Interviewer: The target is an HPr family phosphocarrier protein from Paraburkholderia: MVVMEGWVEVDRRWGRPGYEPTTVACIASGFVSEIVCFANGRFVNGKDAMSVMSLRVRPGTEVRIVATGPDEAAAVQAVCEVLGPQRAAADVYRQTC

The starting antibody Fv, numbered sequentially along each chain, is: VH: EVQLVESGAEVKKPGSSVKVSCKASGYTFTDADIHWVRQAPGQGLEWMGGIDPEDGTLYYAQKFQGRVTITADESTSTAYMELSSLRSEDTAVYYCARVKFSGVNLDVVWGQGTTVTVSS VL: QSALTQPASVSGSLGQSVTISCTGTSSDKLGMRFVSWYQQHPGKAPNLMIYESKRSSGVSNRFSGSKSGNTASLTISGLQAEDEADYYCSSLDRNNRYVFGGGTKLTVL

Co-folded model of the target and the binder:
Amino acid sequence: MVVMEGWVEVDRRWGRPGYEPTTVACIASGFVSEIVCFANGRFVNGKDAMSVMSLRVRPGTEVRIVATGPDEAAAVQAVCEVLGPQRAAADVYRQTC
Amino acid sequence: EVQLVESGAEVKKPGSSVKVSCKASGYTFTDADIHWVRQAPGQGLEWMGGIDPEDGTLYYAQKFQGRVTITADESTSTAYMELSSLRSEDTAVYYCARVKFSGVNLDVVWGQGTTVTVSS
Amino acid sequence: QSALTQPASVSGSLGQSVTISCTGTSSDKLGMRFVSWYQQHPGKAPNLMIYESKRSSGVSNRFSGSKSGNTASLTISGLQAEDEADYYCSSLDRNNRYVFGGGTKLTVL
């Protein structure tokens, strides 16, 4: 079984509009792949905003994104870009949600 | 240097409780989980549960069905595991372990183990 | 908890290679995740050897780990007498609970 993984450090803007659990879940839900987010020694369904909130991540938290499915690479990239400090790429995703 | 020092061996009667302590040193206590793993004589490793001392999140193995209570005291950098309603099958060595995931890395440091003997 | 299946024992001669398997349930679509391997000598605490494919600090390069779907493997090459020990795999299930395999006793002949 093949999965795709990525790592990202949560951006300092976490908690602002467009940098919150609902944004992550919205972006992740646009992909067919199953997506989990791992942080603080636990993982959750990345497509569920309540689950993402339960990770209790903070700016600087390292999050592992694991995806499996036909669009797994794009899913990992999109979630990492939404969580991370890359403003320009992440702004495109935030606008479509 | 990261070290975990557990409390001393215990001999208990069936039906009683035991509380094992795990004193951590050499790191900021809230930076890593403390997990508890036991091993009965001649048997394999069995995960019991753990705690994230940063936010108090608890994890319990289903097998222990409310018999185990895990706590942490940040002020003393000490984690505790209490197992109630002891039976002879609970005779084991009880380990605490510091478990830290950092990106692609895992670091695990074990306590020396606490022998708990349950006998009539 | 989800079971991880390991062979009860494996053996190999000095200087040879052995592989210890660890198989999780086939129902996990994401496959086996966060696999770690522990070595335990009699009377001692376990010691982390491998996390996924990365060796823990101080672990000989004779130890390697790999994973494919629901099966993880620990390979020990150039067997030495000191490798004789019990070996456990562990992973994290969908409910954020750790699970250990039943353990494999490695005998060096």
């Amino acid at each position: 079984m093949v999965v795709m993984e990525g790592w990202v450090e949560v951006d300092r803007r976490w908690g602002r509009p467009g940098y919150e659990p609902t944004t992550v879940a919205c972006i992740a839900s646009g992909f067919v792949s199953e997506i989990v987010c791992f942080a603080n020694g636990r993982f959750v369904n990345g497509k569920d905003a309540m689950s993402v909130m339960s990770l209790r991540v903070r700016p600087g938290t390292e999050v592992r994104i694991v995806a499996t499915g036909p669009d797994e690479a794009a899913a990992v990239q999109a979630v990492c870009e939404v969580l991370g400090p890359q403003r320009a790429a992440a702004d495109v995703y935030r606008q479509t949600c | 240097e990261v070290q975990l020092v557990e409390s001393g061996a215990e001999v208990k009667k069936p039906g009683s409780s035991v509380k094992v302590s795990c004193k951590a040193s050499g790191y900021t206590f809230t930076d890593a989980d403390i997990h508890w793993v036991r091993q009965a004589p001649g048997q394999g490793l069995e995960w019991m549960g753990g705690i994230d001392p940063e936010d108090g999140t608890l994890y319990y193995a289903q097998k222990f069905q409310g018999r185990v209570t895990i706590t942490a005291d940040e002020s003393t950098s000490t984690a505790y595991m209490e197992l109630s309603s002891l039976r002879s099958e609970d005779t084991a060595v009880y380990y605490c372990a510091r478990v830290k995931f950092s990106g692609v890395n895992l670091d695990v440091v074990w306590g020396q183990g606490t022998t708990v003997t349950v006998s009539s | 908890q989800s079971a991880l299946t390991q062979p009860a024992s494996v053996s190999g001669s000095l200087g040879q290679s052995v592989t210890i398997s660890c198989t999780g349930t086939s129902s996990d679509k994401l496959g086996m995740r966060f696999v770690s391997w522990y070595q335990q000598h009699p009377g001692k605490a376990p010691n982390l050897m491998i996390y996924e494919s990365k060796r823990s600090s101080g672990v000989s390069n004779r130890f390697s780990g790999s994973k494919s779907g629901n099966t993880a493997s620990l390979t020990i090459s150039g067997l030495q007498a000191e490798d004789e020990a019990d070996y456990y795999c562990s992973s994290l299930d969908r409910n954020n609970r750790y699970v250990f395999g039943g353990g494999t006793k490695l005998t060096v002949l």

Designer: All structures and binding outcomes here are computational predictions, and none has been measured.

Interviewer: Heavy-chain Ser102 grazes target Glu62. Could Ser102 to Asp cost the binder some grip?

Designer: Yes, the predicted grip loosens. No reliable pose emerges, but a negative charge beside that glutamate may be repelled. Serine stays.

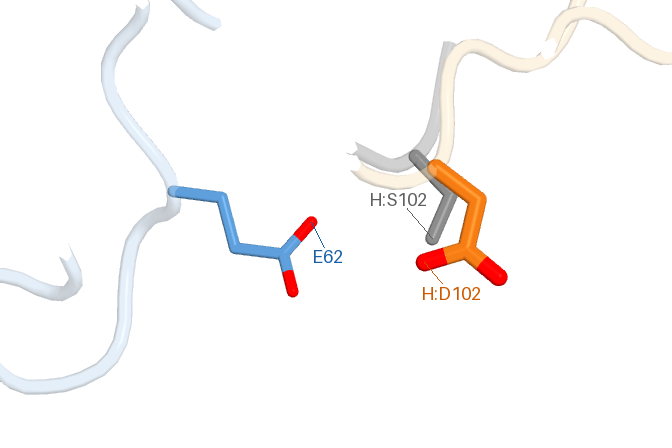
Heavy-chain Ser102 to Asp, overlaid on the baseline pose, with the old side chain gray, the new orange and target Glu62 blue. In every panel, a dashed line is a polar contact in that particular model; some don't hold up in repeat predictions, and the text doesn't count them.

Interviewer: Light-chain Leu92 rests against target Phe38 and Phe43. Is the binder improved by Leu92 to Phe?

Designer: It appears not; predicted binding worsens. The new contacts are uncertain, though another ring might crowd this aromatic patch.

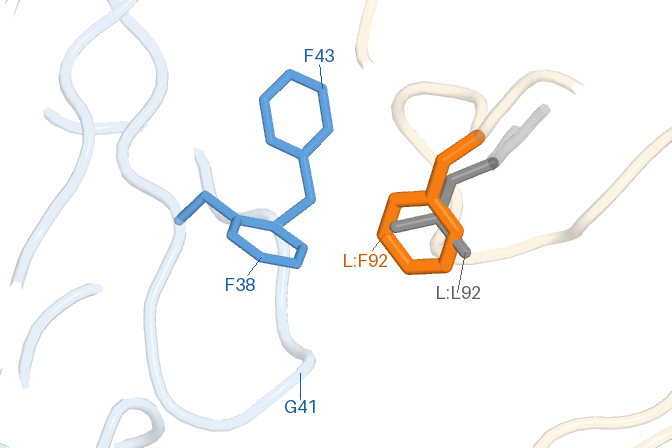
Light-chain Leu92 to Phe, with target Phe38, Gly41 and Phe43.

Interviewer: Heavy-chain Asp33 brushes target Gly41, and heavy-chain Gly103 makes a backbone hydrogen bond with target Glu62. How does Asp33 to Ser plus Gly103 to Phe stack up against the baseline?

Designer: Behind it, as modelled. The pose is unreliable, and neither replacement can be blamed alone.

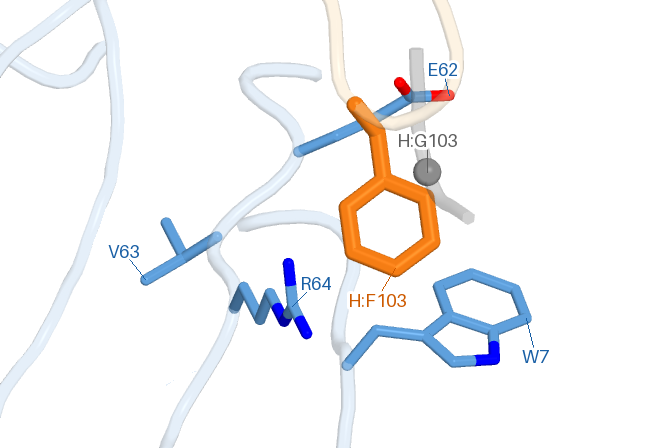
Heavy-chain Gly103 to Phe, with target Trp7, Glu62 and Arg64.

Interviewer: Light-chain Leu30 lies against target Val36 and Thr68. Judge Leu30 to His: does binding drop?

Designer: Yes, predicted binding drops. Without a dependable pose, I can only infer that polar histidine suits this patch less than hydrophobic leucine.

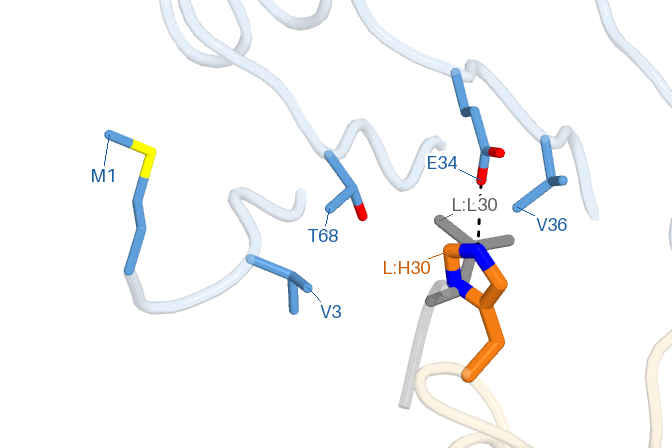
Light-chain Leu30 to His, with target Glu34, Val36 and Thr68.

Interviewer: Could light-chain Leu92 to Met, beside target Phe38 and Phe43, loosen the grip?

Designer: Yes, it is predicted to. The geometry is uncertain, but leucine's compact, branched shape may fit better than either a flexible chain or a ring.

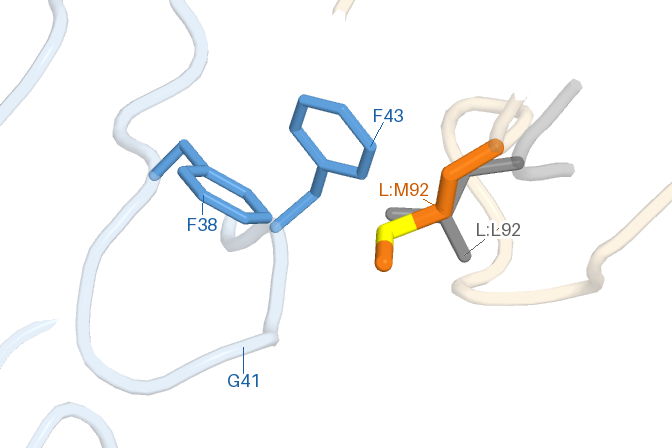
Light-chain Leu92 to Met, with target Phe38, Gly41 and Phe43.

Interviewer: Light-chain Arg94 forms a salt bridge with target Glu34. Does Arg94 to Lys improve things?

Designer: Apparently not; predicted binding hardly changes. Lysine keeps the charge, though the pose is too uncertain to confirm the bridge. The starting design remains the baseline.

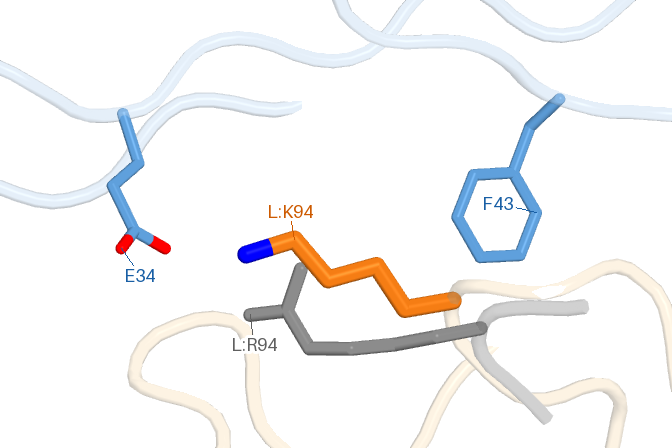
Light-chain Arg94 to Lys, with target Glu34 and Phe43.

Interviewer: Heavy-chain Val104, in CDR-H3, leans on target Trp7. How does Val104 to Arg compare with the baseline?

Designer: Far ahead in predicted binding, so it becomes the baseline. Arginine still meets Trp7, and its long, polar-tipped side chain may suit that ring better than short valine. The contacts don't explain so large a gain, however: heavy-chain Gly103 loses its backbone bond to target Glu62, and light-chain Arg33 now sits near the like-charged target Arg64.

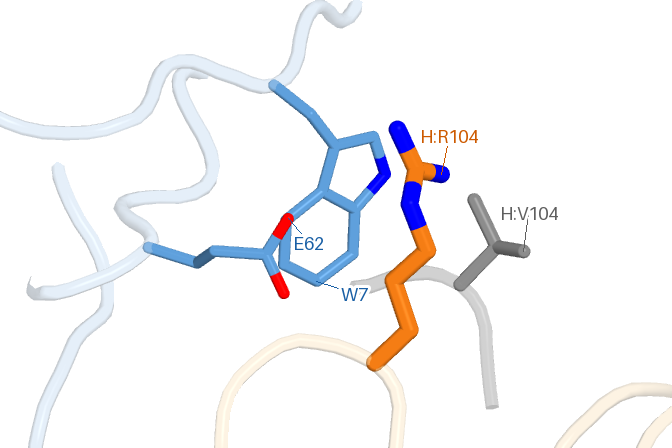
Heavy-chain Val104 to Arg, with target Trp7 and Glu62.

Interviewer: That light-chain Arg33, in CDR-L1, also forms a salt bridge with target Glu5. Judge Arg33 to Leu: does binding drop?

Designer: No, predicted binding climbs, and leucine is carried forward. It settles against target Phe43 and makes a backbone hydrogen bond with target Arg64. Light-chain Leu30 shifts from target Val66 to Thr68, while light-chain Glu52 loses its bridge to Arg64. Less repulsion and added hydrophobic contact plausibly outweigh the lost bridges.

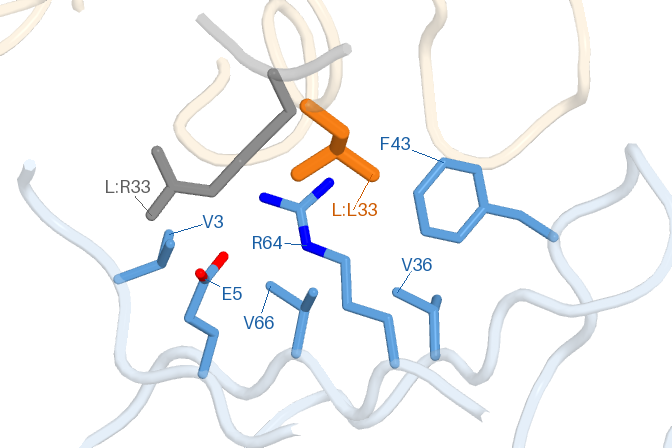
Light-chain Arg33 to Leu, with target Glu5, Phe43 and Arg64.

Interviewer: Heavy-chain Phe101 covers target Phe38 and Gly41, and light-chain Leu92 now touches target Phe43. Could Phe101 to Met with Leu92 to Phe cost some grip?

Designer: Yes, the modelled grip loosens. Methionine keeps Phe38 but loses Gly41, while the new phenylalanine reaches both target rings. Leu92 to Phe also fares worse alone, so methionine's share is unclear.

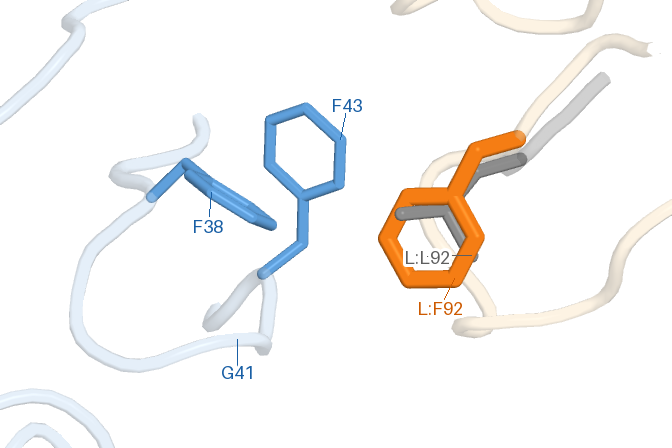
Light-chain Leu92 to Phe, with target Phe38, Gly41 and Phe43.

Interviewer: Light-chain Phe34, like heavy-chain Phe101, contacts target Phe38. Is the binder improved by Phe101 to Tyr with Phe34 to Ala?

Designer: It appears so in the predictions, and both join the baseline. Tyrosine retains target Phe38 and Gly41, while alanine only skims target Arg64. Light-chain Lys29 gains contact with target Thr68, and light-chain Leu30 with target Val36, although light-chain Leu33 loses its backbone bond. Removing a bulky ring may let CDR-L1 settle differently, but neither replacement earns separate credit.

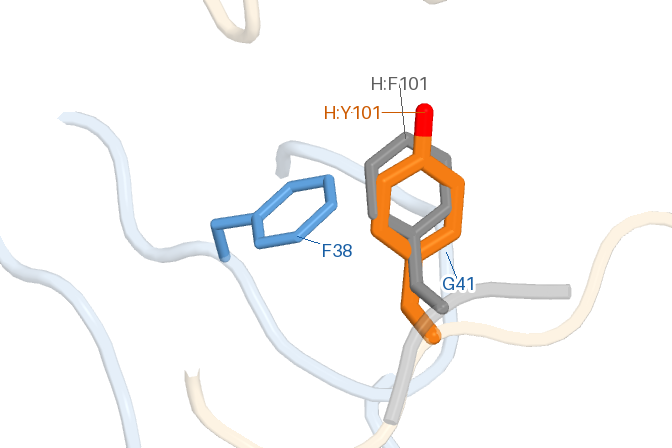
Heavy-chain Phe101 to Tyr, with target Phe38 and Gly41.

Interviewer: Heavy-chain Arg104 now has a salt bridge to target Glu62 besides touching target Trp7. How does the Arg104 to Gln mutant stack up?

Designer: Roughly level in predicted binding, so arginine stays. Glutamine keeps the Trp7 contact without the bridge, suggesting that the charge is dispensable.

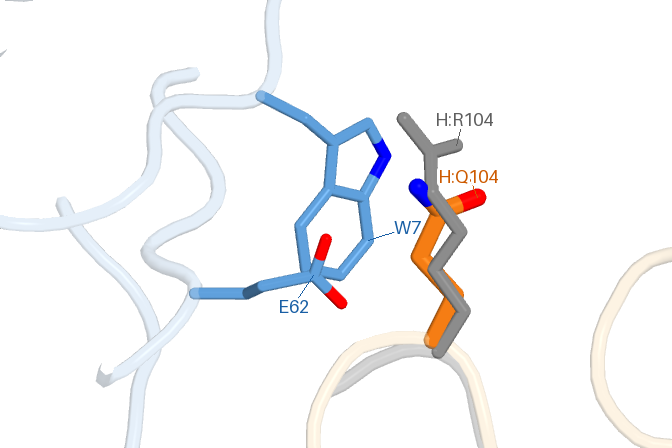
Heavy-chain Arg104 to Gln, with target Trp7 and Glu62.

Interviewer: Heavy-chain Gly103 only just reaches target Trp7 and Glu62. Judge Gly103 to Ile: does binding drop?

Designer: Yes, predicted binding drops steeply. Isoleucine presses against Glu62, and heavy-chain Arg104 gains a backbone hydrogen bond there, but heavy-chain Thr57 loses its hydrogen bond to target Arg42. The loop may need glycine's small size or flexibility to seat the antibody.

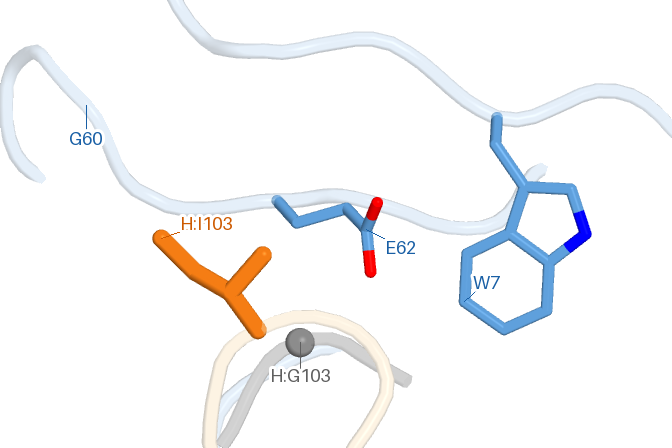
Heavy-chain Gly103 to Ile, with target Trp7, Gly60 and Glu62.

Interviewer: Light-chain Lys29 touches target Thr68. Light-chain Asn96 lies against target Arg42 and Phe43, hydrogen bonding to the latter's backbone. Could Lys29 to Ile with Asn96 to Leu weaken the grip?

Designer: Yes, the computed grip weakens. Isoleucine makes no lasting contact, and leucine meets target Val36, Phe43 and Val44 without the hydrogen bond. Hydrophobic contacts grow elsewhere, but CDR-H2 loses some links to target Arg42 and Arg56. Those polar losses may matter more, though the replacements' effects cannot be separated.

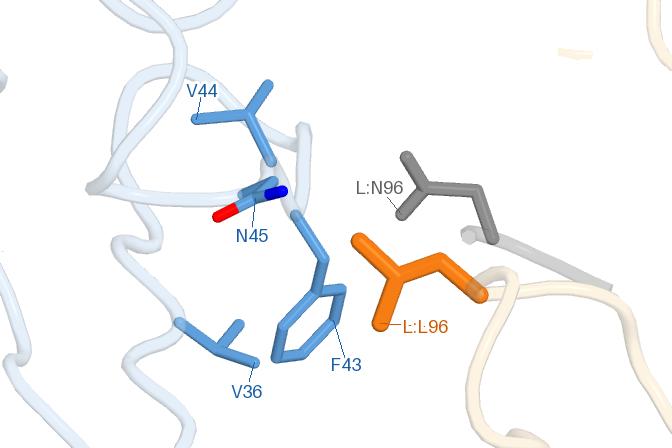
Light-chain Asn96 to Leu, with the baseline overlaid on the mutant's pose beside target Val36, Phe43 and Val44.

Interviewer: Light-chain Ser26 has no consistent target contact. Is Ser26 to Leu an improvement?

Designer: It appears not; predicted binding is about the same, and serine stays. Leucine also finds no stable partner, while light-chain Lys67 approaches the like-charged target Arg64 without evident cost.

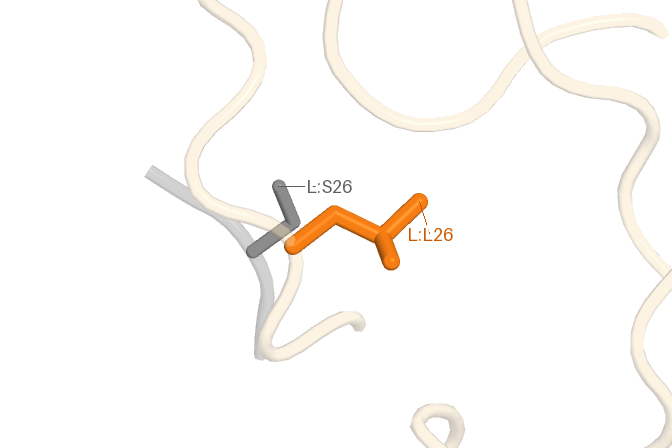
Light-chain Ser26 to Leu, with no target residue close enough to draw.

Interviewer: Light-chain Leu33 rests on target Phe43. Where does Leu33 to Ala stand against the baseline?

Designer: Behind it in predicted binding. Alanine still touches Phe43, but probably buries less hydrophobic surface.

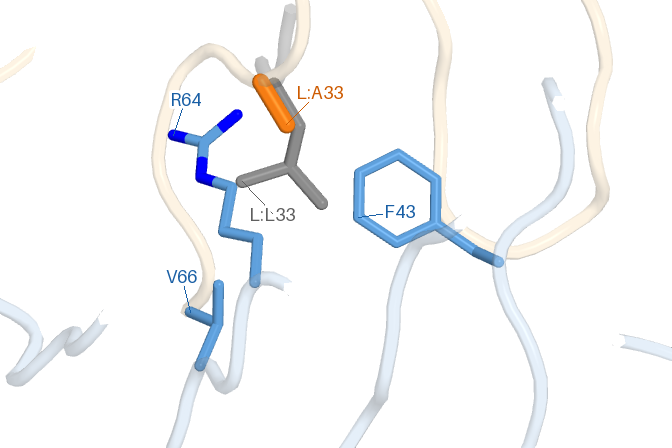
Light-chain Leu33 to Ala, with target Phe43, Arg64 and Val66.

Interviewer: Heavy-chain Arg104 engages target Trp7 and Glu62, and light-chain Lys29 meets target Thr68. Judge Arg104 to Leu with Lys29 to His: does binding fall?

Designer: Yes, predicted binding falls sharply. Leucine keeps Trp7 but loses the salt bridge, histidine merely brushes target Met1, Val3, Glu34 and Thr68, and heavy-chain Thr57 loses its bond to target Arg42. Since glutamine manages without that bridge, its loss alone seems an unlikely explanation, and either replacement could be responsible.

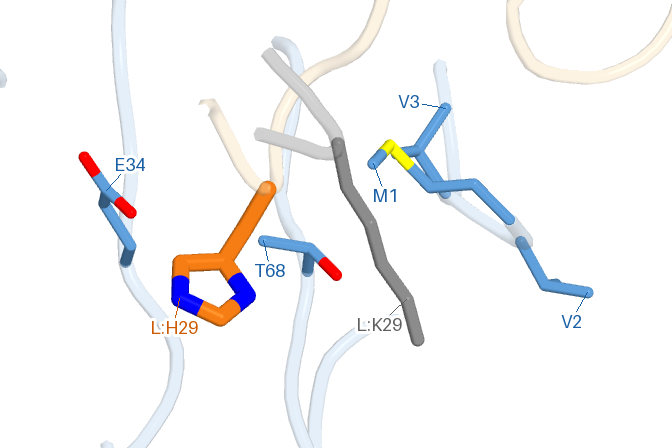
Light-chain Lys29 to His, with target Met1, Val3, Glu34 and Thr68.

Interviewer: Light-chain Ser26 still lacks a regular target partner. Could Ser26 to Gly cost any grip?

Designer: No, the predicted grip stays much as before. Glycine makes no lasting contact either, so this position seems peripheral. Serine remains.

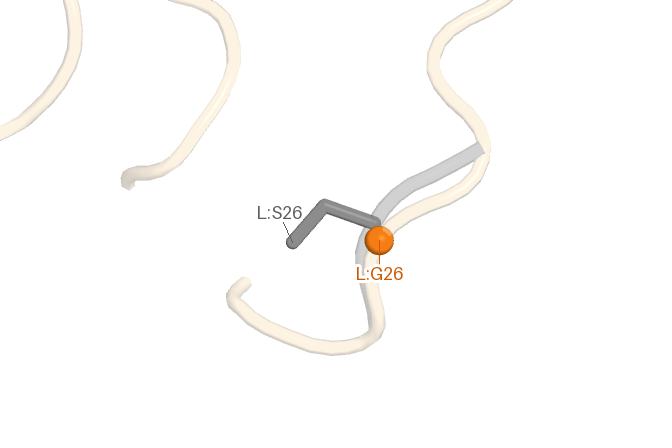
Light-chain Ser26 to Gly, with no target residue close enough to draw.

Interviewer: Which design ranks best overall?

Designer: The one combining heavy-chain Phe101 to Tyr and Val104 to Arg with light-chain Arg33 to Leu and Phe34 to Ala. It is predicted to bind far better than the start, with a confidently modelled interface.

Its sequence is: VH: EVQLVESGAEVKKPGSSVKVSCKASGYTFTDADIHWVRQAPGQGLEWMGGIDPEDGTLYYAQKFQGRVTITADESTSTAYMELSSLRSEDTAVYYCARVKYSGRNLDVVWGQGTTVTVSS VL: QSALTQPASVSGSLGQSVTISCTGTSSDKLGMLAVSWYQQHPGKAPNLMIYESKRSSGVSNRFSGSKSGNTASLTISGLQAEDEADYYCSSLDRNNRYVFGGGTKLTVL

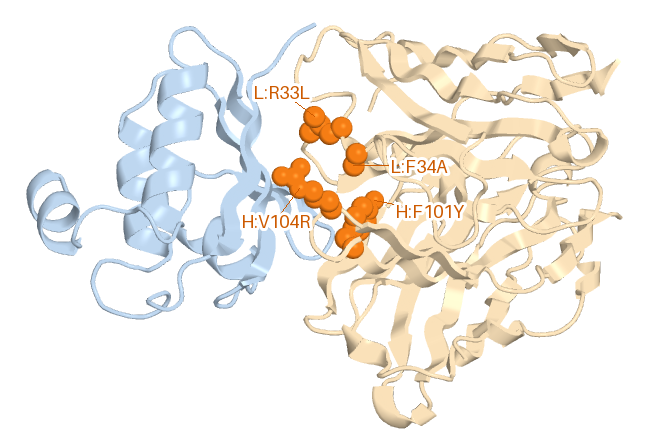
The final complex, with the target pale blue, the binder pale orange and side chains differing from the start as orange spheres.

Interviewer: What does this target want from a binder?

Designer: The predictions favor hydrophobic cover for its strands: an aromatic ring at heavy-chain 101 over target Phe38 and Gly41, leucines at light-chain 33 and 92 against target Phe43, and light-chain Leu30 on target Val36 and Thr68. Tyrosine's advantage at 101 is seen only alongside light-chain Ala34. Beside target Trp7, they favor a long, polar-tipped residue at heavy-chain 104, arginine or glutamine, with glycine kept at 103.

Around that core, the favored model has polar partners. Heavy-chain Asp52 and Asp55 pair with target Arg42 and Arg56, and heavy-chain Thr57 and Tyr59 hydrogen bond to that Arg42, though no mutant tests these positions. Light-chain Arg94 pairs with target Glu34, and light-chain Asn96 bonds to target Phe43's backbone.

The predictions argue against like charges beside target Glu62 or Arg64 at heavy-chain 102 or light-chain 33, and against bulk at heavy-chain 103. In the light chain, they disfavor histidine at 30, shrinking Leu33, and exchanging Leu92 for phenylalanine or methionine.